# Side-chain substitutions in a nanobody against a bacterial S33 domain protein

The surface this nanobody covers, on a bacterial serine aminopeptidase S33 domain-containing protein, comprises an aromatic patch near the N-terminus, a hydrophobic loop and a neighbouring polar region. All structures and outcomes here are computed, with binding judged from the predicted interface and never measured.

Target: MPNYEEFDRDPELLTFIFYPRRGVDPCPSYASDVIIQAADEIFISCRFYSVDAGNPWILYFHGNGEIASDYDQIAPFYLQKKINLVVADYRGYGLSSGMPSLGNMLEDCHPIFTAVRKELSRQGYAGKLWIMGRSLGSLSALELAASHPDEINGIILESGFTSILPILRHLFLPPLADQSLLEQIRKEASELVGKIFLPALVIHGDRDTLVPLQEGRNLYEGLGSSQKRLLIIPNSDHNTIIFTHPDLYFGAISEFIEKTV

Starting nanobody: QVQLQESGGGLVQAGGSLRLSCAASGSIRNIAIVGWYRQAPGKLRELVAAINNIGVTLYADSVKGRFTISRDNAKNTVYLQMNSLKAEDTAVYYCNAIRIGGRDLSLYWGQGTQVTVSS

Structure prediction before any mutation:
């Protein structure tokens, strides 16, 4: 993973990067919560959505400001396509303990992945996972895909980016003074993305003003995958990408999973 | 939908002061960041100052010690107090707001207010 230690040493900067929200809605009948231990005294909440545990599973890392239970009304679109979903909350989000940092967000995805696989095995699911990240969560998905390629069937990146740096610039945060650090991070992130050879689906709205489409194009071009697709959802922004053309969005995900079983 | 209205710009002598205001209206829940940006003719827009929902502030190096950003939540207004103004501060100043809550990640801009610093 890229070395974000200089950002993590600045707790005021972290409050401009992460917008944690605590809380949880009650589980609908198709959902259950599992708490895992990611580190000493650090507990991560994951919401599992399924109707048939034998169907394919996506491990999903959500966007900034979201929590896992925000997906209670979205999960049925996946379930209707016979795709199960696990949504993980970063430290400080939902019911997860601790406070978020760039380093712990990327580090925690590994024990989350291990614990989710173990839980799904206990439910009778023997297949590999698909990993999905939306916006900020694309960084966690990229970290997993680079580190666990033999245990993952494919990666899906919605409104994603290669590193945190474009998001800092696009959110109009102050530029960092140390250009050598910025260049090192760009190089490390580009190298990580280039080592991902898994099948990949990159989805982006053409009107996204928070994460411009060019970031999705850069991510798509940087992936080392021989089997990759860039899907541009017309007339869609960062918020509306799921619902402007839901048949196109969920249809593409369903097709991708079918082709990569 | 957030509407942002800047005010307080104008002509000021070098060494003087101005206070800019950015009033927010509409659906203002979950505004996470409010920032002041400026753009001089022929230059890229740059961040001047920002304040987040817990009161933490950030400043560009070129304005530290001279400018102060503050927030009045009762009036839904963010202020930029600009002291010891220099000719280099001449620009159109823009307010922006970033909403972050649930899936609502939205960016809004005001129309801008001109600041001109005369020698």
């Amino acid at each position: 993973m890229p070395n974000y230690e200089e950002f993590d040493r600045d707790p005021e900067l972290l409050t401009f990067i992460f917008y944690p929200r605590r809380g949880v809605d009650p589980c609908p009948s198709y959902a259950s919560d599992v708490i895992i231990q990611a580190a000493d005294e650090i507990f991560i909440s994951c919401r599992f959505y399924s109707v048939d545990a034998g169907n394919p599973w996506i491990l999903y890392f959500h966007g900034n400001g979201e929590i896992a239970s925000d997906y209670d009304q979205i999960a049925p679109f996946y379930l209707q396509k016979k795709i199960n979903l696990v949504v993980a909350d970063y430290r400080g989000y939902g019911l997860s303990s601790g406070m978020p940092s760039l380093g712990n967000m990327l580090e925690d995805c590994h024990p989350i992945f291990t614990a989710v696989r173990k839980e799904l095995s206990r439910q009778g699911y023997a297949g590999k996972l698909w990993i999905m990240g939306r916006s900020l969560g694309s960084l966690s998905a990229l970290e997993l895909a680079a580190s666990h390629p033999d245990e993952i069937n494919g990666i899906i990146l919605e409104s994603g980016f290669t590193s945190i740096l474009p998001i800092l610039r696009h959110l109009f945060l102050p530029p960092l003074a140390d250009q050598s650090l910025l260049e090192q991070i760009r190089k490390e992130a580009s190298e990580l993305v280039g080592k991902i050879f898994l099948p990949a689906l990159v989805i982006h709205g053409d009107r996204d003003t928070l994460v411009p489409l060019q970031e999705g194009r850069n991510l798509y071009e940087g992936l080392g995958s021989s089997q990759k697709r860039l899907l541009i959802i017309p007339n869609s922004d960062h918020n509306t990408i799921i619902f402007t053309h839901p048949d196109l969005y969920f249809g593409a995900i369903s097709e991708f999973i079918e082709k990569t079983v | 939908q957030v509407q942002l209205q800047e005010s307080g710009g104008g002509l000021v002598q070098a060494g003087g002061s101005l206070r800019l205001s950015c009033a927010a209206s509409g659906s203002i829940r979950n505004i996470a960041i409010v920032g002041w940006y400026r753009q001089a003719p022929g230059k890229l827009r740059e961040l001047v100052a920002a304040i987040n929902n817990i009161g933490v502030t950030l400043y560009a190096d070129s304005v530290k010690g001279r400018f102060t950003i503050s927030r009045d939540n009762a009036k839904n207004t963010v202020y930029l107090q600009m002291n010891s103004l220099k000719a280099e501060d001449t620009a159109v100043y823009y307010c922006n707001a970033i909403r972050i809550g649930g899936r609502d990640l939205s960016l809004y801009w005001g129309q801008g207010t001109q600041v001109t610093v005369s020698s």

Numbering is sequential along each chain, without an antibody scheme. Initially, CDR1 and CDR2 cover the target's Thr15, Phe16 and Tyr19, the framework meets its Phe172 loop, and CDR3 reaches its Glu158 and Asn239. Every substitution is in the nanobody, and each mutant is built from, and compared with, the best design so far.

## Leucine 105 to proline

Proline at this CDR3 position leaves predicted binding about level, and leucine stays. Leucine packs against the target's Leu210 and hydrogen-bonds through its backbone to Asn239. Proline, which lacks a backbone NH, touches Thr240 instead. The pose shifts, and new backbone bonds from the nanobody's Arg99 and Gly101 to Asn239 may compensate.

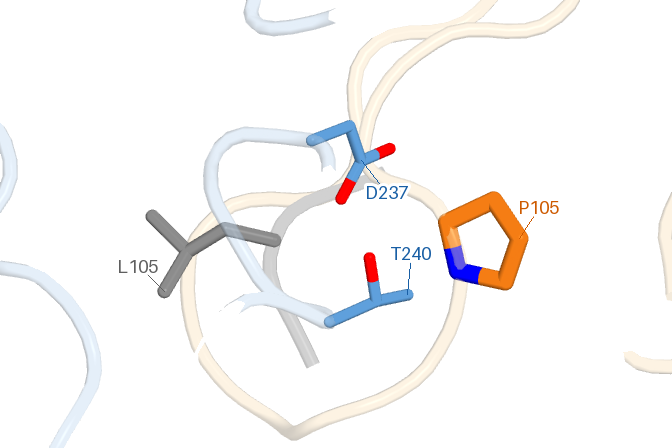
Leucine 105 to proline near target Asp237 and Thr240, with the old binder overlaid on the new pose (old side chain gray, new orange, target blue). Only one of the repeated predictions is pictured each time, with dashes for its possible hydrogen bonds; the text counts only contacts that most of the models share.

## Isoleucine 54 to leucine

This CDR2 substitution makes no appreciable predicted difference and is set aside. Both isomers rest against the target's Thr15, apparently offering equivalent hydrophobic surface.

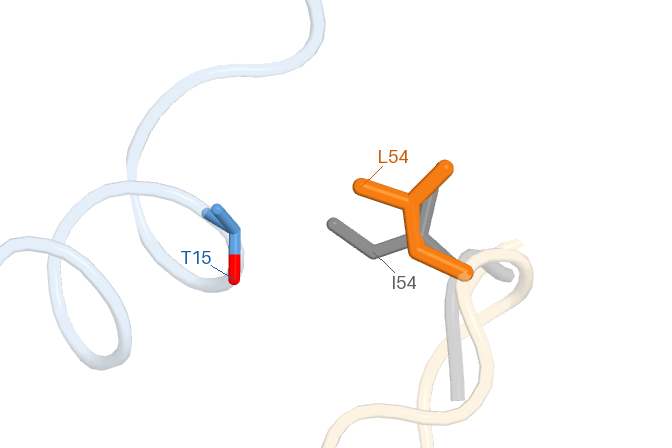
Isoleucine 54 to leucine beside target Thr15.

## Isoleucine 51 to leucine and asparagine 52 to glutamine

Together, these CDR2 substitutions bring a predicted loss and are discarded. Position 51 only grazes the target's Phe16 in either form. Glutamine keeps asparagine's hydrogen bond to the target's Thr15 backbone but loses the one to its side chain. The longer amide may fit poorly, although neither substitution is tested alone.

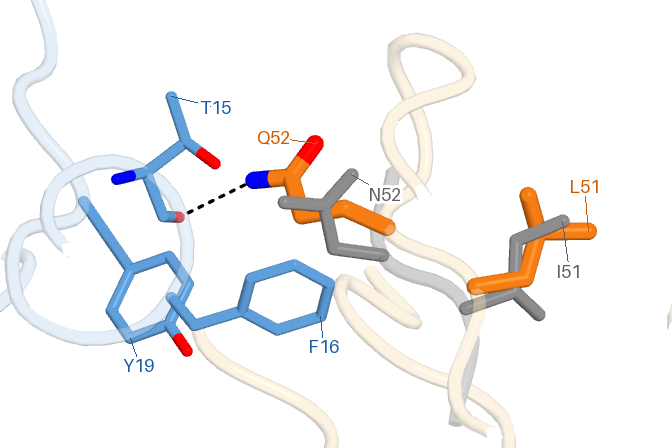
Isoleucine 51 to leucine and asparagine 52 to glutamine near target Thr15, Phe16 and Tyr19.

## Alanine 50 to phenylalanine

A large predicted loss rules out phenylalanine here. The CDR2 alanine sits against the target's Phe16, whereas the mutant cannot be placed reliably on the target. There is probably no room for another ring.

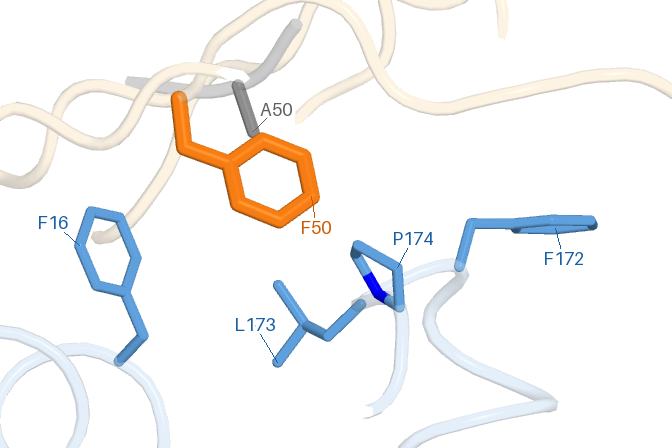
Alanine 50 to phenylalanine among target Phe16, Phe172, Leu173 and Pro174.

## Isoleucine 33 to alanine

Alanine in CDR1 gives a predicted gain and is carried forward. Isoleucine contacts the target's Phe16 and Tyr19; alanine contacts Phe16 and Phe172. The nanobody's Leu47, Ala50 and Asn96 also gain contact with Phe172, suggesting that the smaller side chain lets this ring settle in.

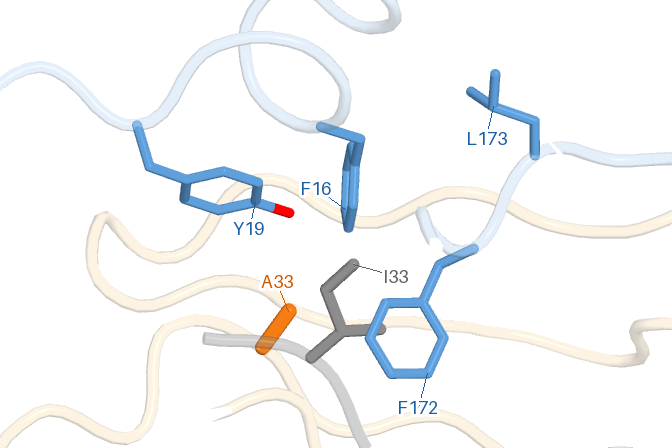
Isoleucine 33 to alanine with target Phe16, Tyr19, Phe172 and Leu173.

## Valine 56 to lysine

With lysine in CDR2, the prediction scarcely moves, so valine remains. Valine packs against the target's Glu12 and Phe16. Lysine forms a salt bridge with Glu12 but gives up Phe16, seemingly an even trade.

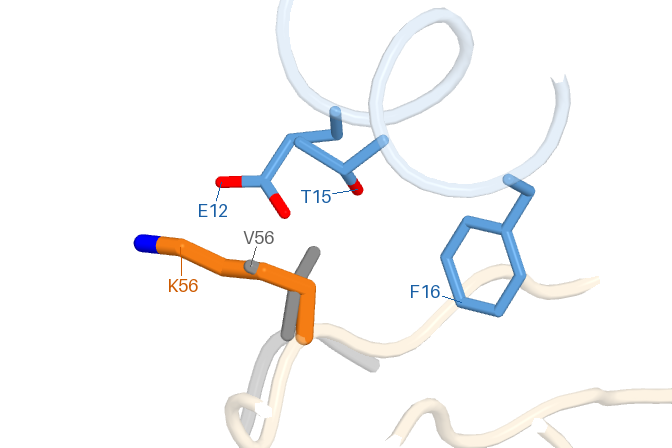
Valine 56 to lysine near target Glu12, Thr15 and Phe16.

## Valine 34 to methionine and leucine 105 to phenylalanine

This pair earns a predicted gain, and both substitutions are kept. Position 34, in CDR1, hardly reaches the target's Phe172 before or after. Phe105 preserves leucine's contacts with the target's Leu210 and Asn239 and adds Asn64 and Leu171, while the nanobody's Arg103 loses its salt bridge to Glu66. Broader aromatic packing is a plausible cause, but methionine's share is unknown.

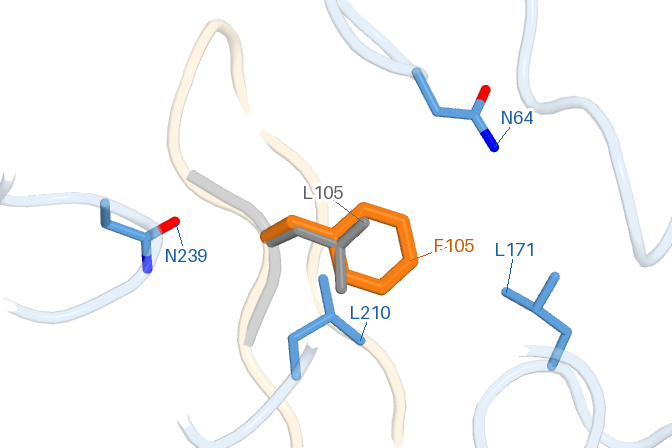
Leucine 105 to phenylalanine among target Asn64, Leu171, Leu210 and Asn239.

## Asparagine 52 to tryptophan

Tryptophan incurs a large predicted loss and is rejected. Asparagine hydrogen-bonds to the target's Thr15 and lies against Phe16, but no dependable pose emerges for the mutant. The bulky indole presumably cannot reproduce that polar fit.

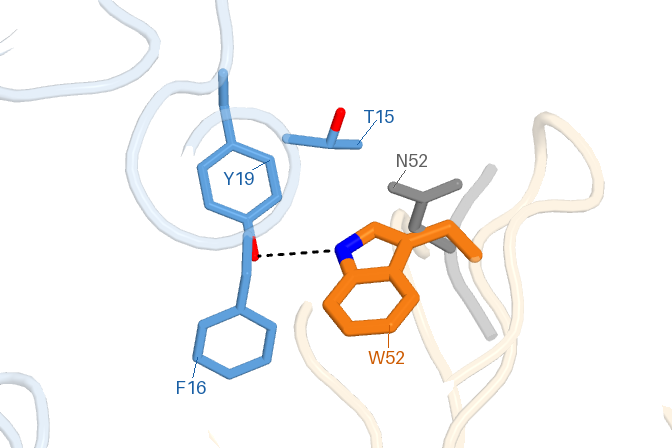
Asparagine 52 to tryptophan near target Thr15, Phe16 and Tyr19.

## Arginine 103 to glutamine and aspartate 104 to serine

Neutralising both CDR3 charges produces a predicted loss, so both are retained. Arginine forms a salt bridge with the target's Glu158 and a hydrogen bond with Tyr71. The shorter glutamine loses these and bonds to the Asp70 backbone instead. Serine forfeits aspartate's hydrogen bond to the target's Asn239. Either change could be responsible.

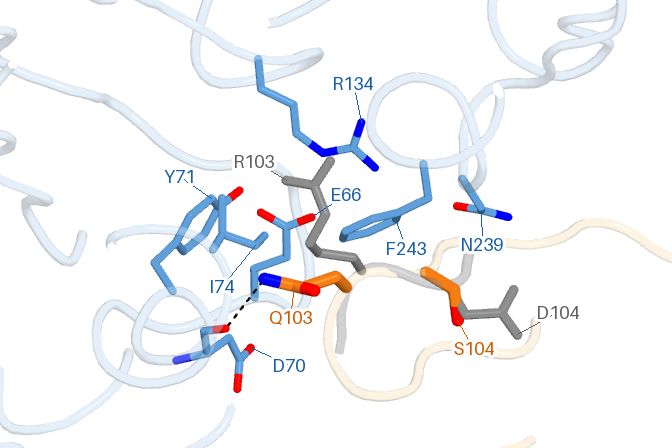
Arginine 103 to glutamine and aspartate 104 to serine near target Glu66, Asp70, Tyr71, Arg134 and Asn239.

## Isoleucine 98 to leucine

Leucine at this CDR3 position yields a predicted gain and joins the best design so far. It keeps isoleucine's packing against the target's Leu171 and Phe172 and also reaches Tyr19. The nanobody's framework Tyr37 gains a hydrogen bond to the target's His170 backbone. Branching farther from the main chain may help leucine bridge the aromatic patch and the loop.

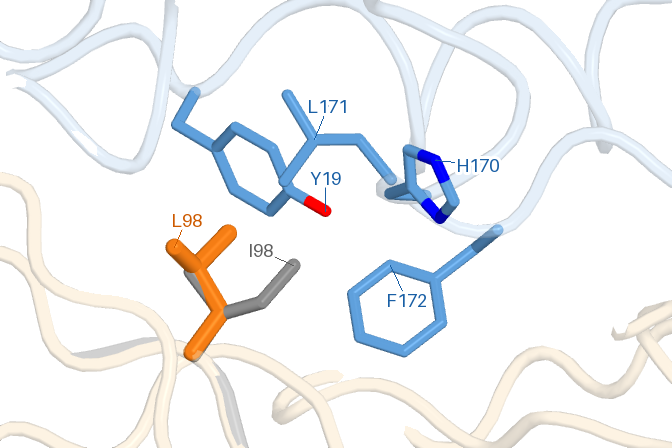
Isoleucine 98 to leucine with target Tyr19, His170, Leu171 and Phe172.

## Asparagine 52 to leucine

The predicted loss with leucine is large, and asparagine stays. Although similar in size, leucine cannot hydrogen-bond to the target's Thr15 through its side chain. It packs against Thr15, Phe16 and Tyr19, while the nanobody's Ala33, Ile54 and Leu58 lose contacts. Taken together, the variants here suggest that both short reach and polarity matter.

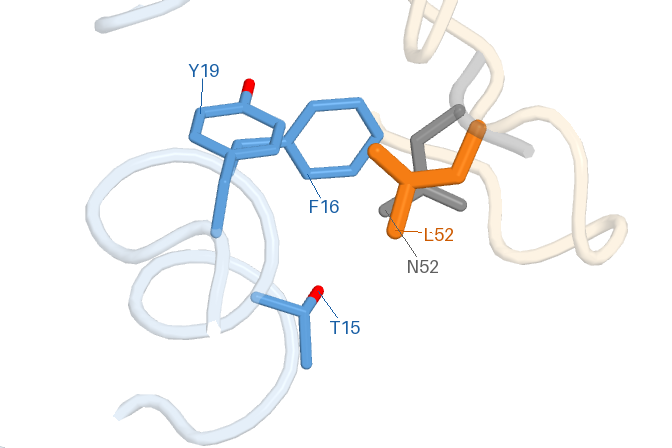
Asparagine 52 to leucine beside target Thr15, Phe16 and Tyr19.

## Arginine 103 to tyrosine

Tyrosine leads to a predicted loss and is not adopted. It maintains arginine's packing, adds the target's Asn239 and Phe243, and hydrogen-bonds to Arg134 and Glu158. However, the Glu158 salt bridge and Tyr71 hydrogen bond disappear, as they do with glutamine. Positive charge therefore seems useful, despite the target's nearby Arg134.

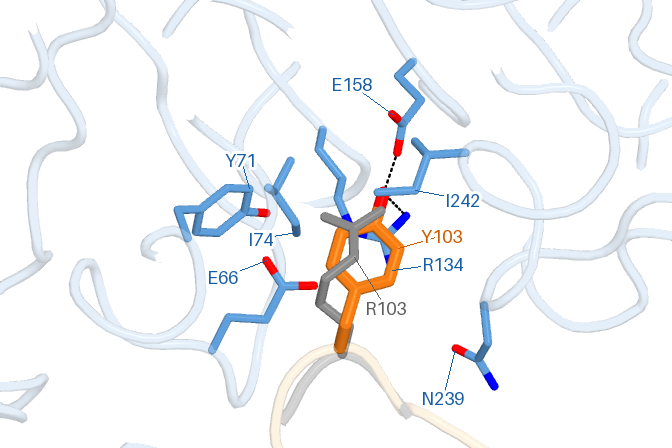
Arginine 103 to tyrosine among target Glu66, Tyr71, Arg134, Glu158 and Asn239.

## Threonine 57 to tryptophan

Predicted binding is essentially unchanged by this CDR2 substitution, which is dropped. Both residues only skim the target's Glu12 and Phe16, so the added bulk probably points away from the interface.

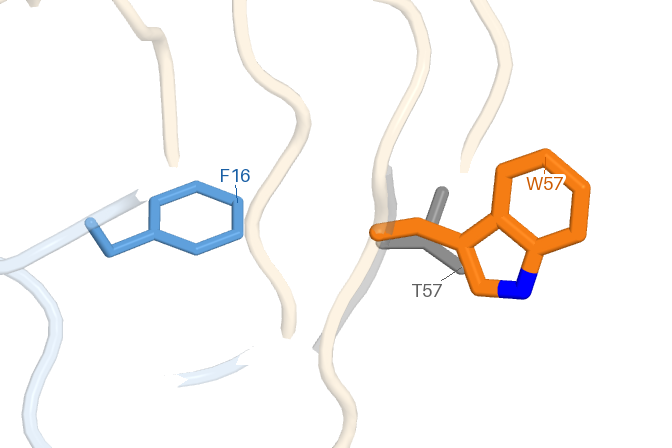
Threonine 57 to tryptophan near target Phe16.

## Serine 106 to isoleucine and leucine 107 to phenylalanine

These CDR3 substitutions amount to a predicted loss, and neither is kept. Isoleucine removes serine's hydrogen bond to the target's Asn239. Phe107 still touches the target's His170 but exchanges Leu171 for Phe172 and Leu210, and the nanobody's Tyr37 loses its bond to His170. Either missing hydrogen bond could contribute.

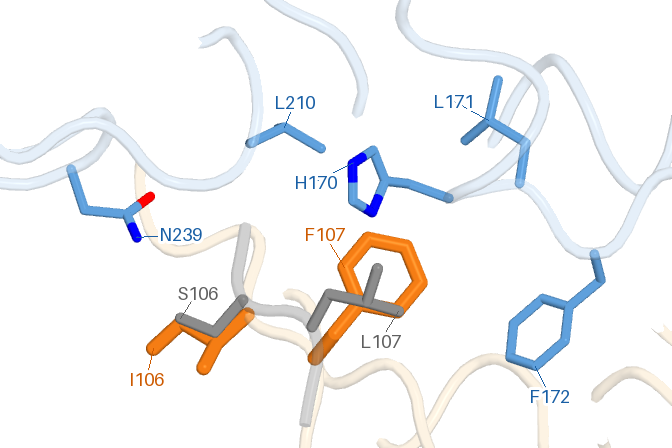
Serine 106 to isoleucine and leucine 107 to phenylalanine near target His170, Leu171, Phe172, Leu210 and Asn239.

## Isoleucine 54 to threonine and leucine 107 to arginine

This mutant suffers a large predicted loss and is discarded. Thr54 makes no consistent target contact, whereas isoleucine rests on Thr15. Arg107 hydrogen-bonds to the target's His170 backbone but abandons Leu171, and the nanobody's Tyr37 again loses His170. Reduced hydrophobic packing at either site may be the cause.

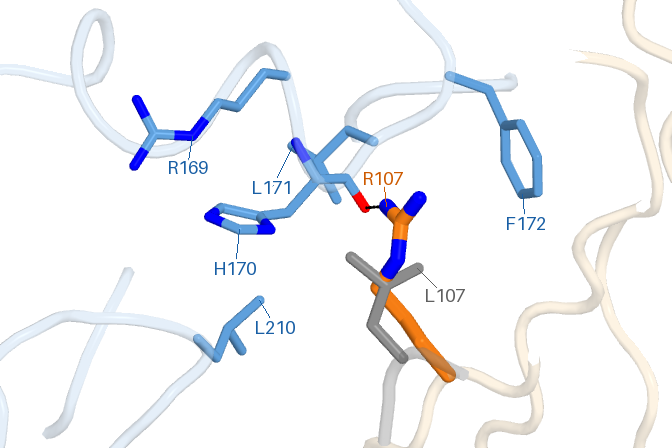
Leucine 107 to arginine near target Arg169, His170, Leu171, Phe172 and Leu210.

## What the target asks of a binder

The best design overall carries isoleucine 33 to alanine, valine 34 to methionine, isoleucine 98 to leucine and leucine 105 to phenylalanine. It shows a large predicted gain over the start, with a confidently modelled interface.

Final nanobody: QVQLQESGGGLVQAGGSLRLSCAASGSIRNIAAMGWYRQAPGKLRELVAAINNIGVTLYADSVKGRFTISRDNAKNTVYLQMNSLKAEDTAVYYCNALRIGGRDFSLYWGQGTQVTVSS

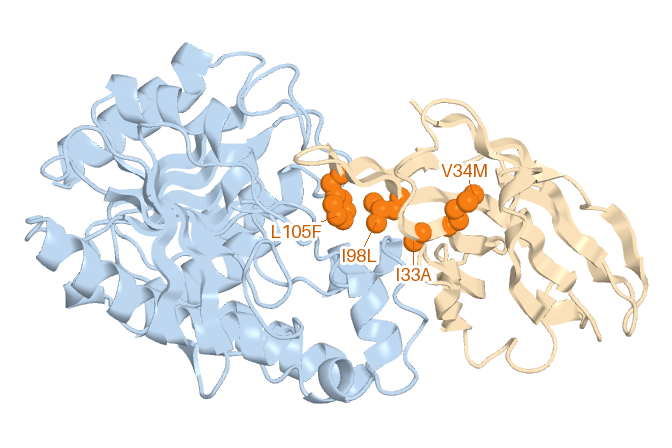
The final complex, with the target pale blue, the binder pale orange and the side chains that differ from the start as orange spheres.

The predictions favor small side chains at nanobody positions 33 and 50, facing the target's Phe16 and Phe172. Around the target's Tyr19 and Leu171 they favor fitted hydrophobic residues: Leu98 and, on evidence from paired substitutions only, Phe105 and Leu107. The main polar anchors appear to be the nanobody's Asn52, bonded to Thr15, and Arg103, paired with Glu158. Its Asp104 and Ser106, bonded to Asn239, and Tyr37, bonded to the target loop's backbone, also look worth preserving.

Positions 56 and 57 tolerate the substitutions tried, and position 54 accepts either isoleucine or leucine. The predictions argue against bulk at position 50, a longer or nonpolar residue at 52, and a neutral residue at 103, even one that touches more of the target.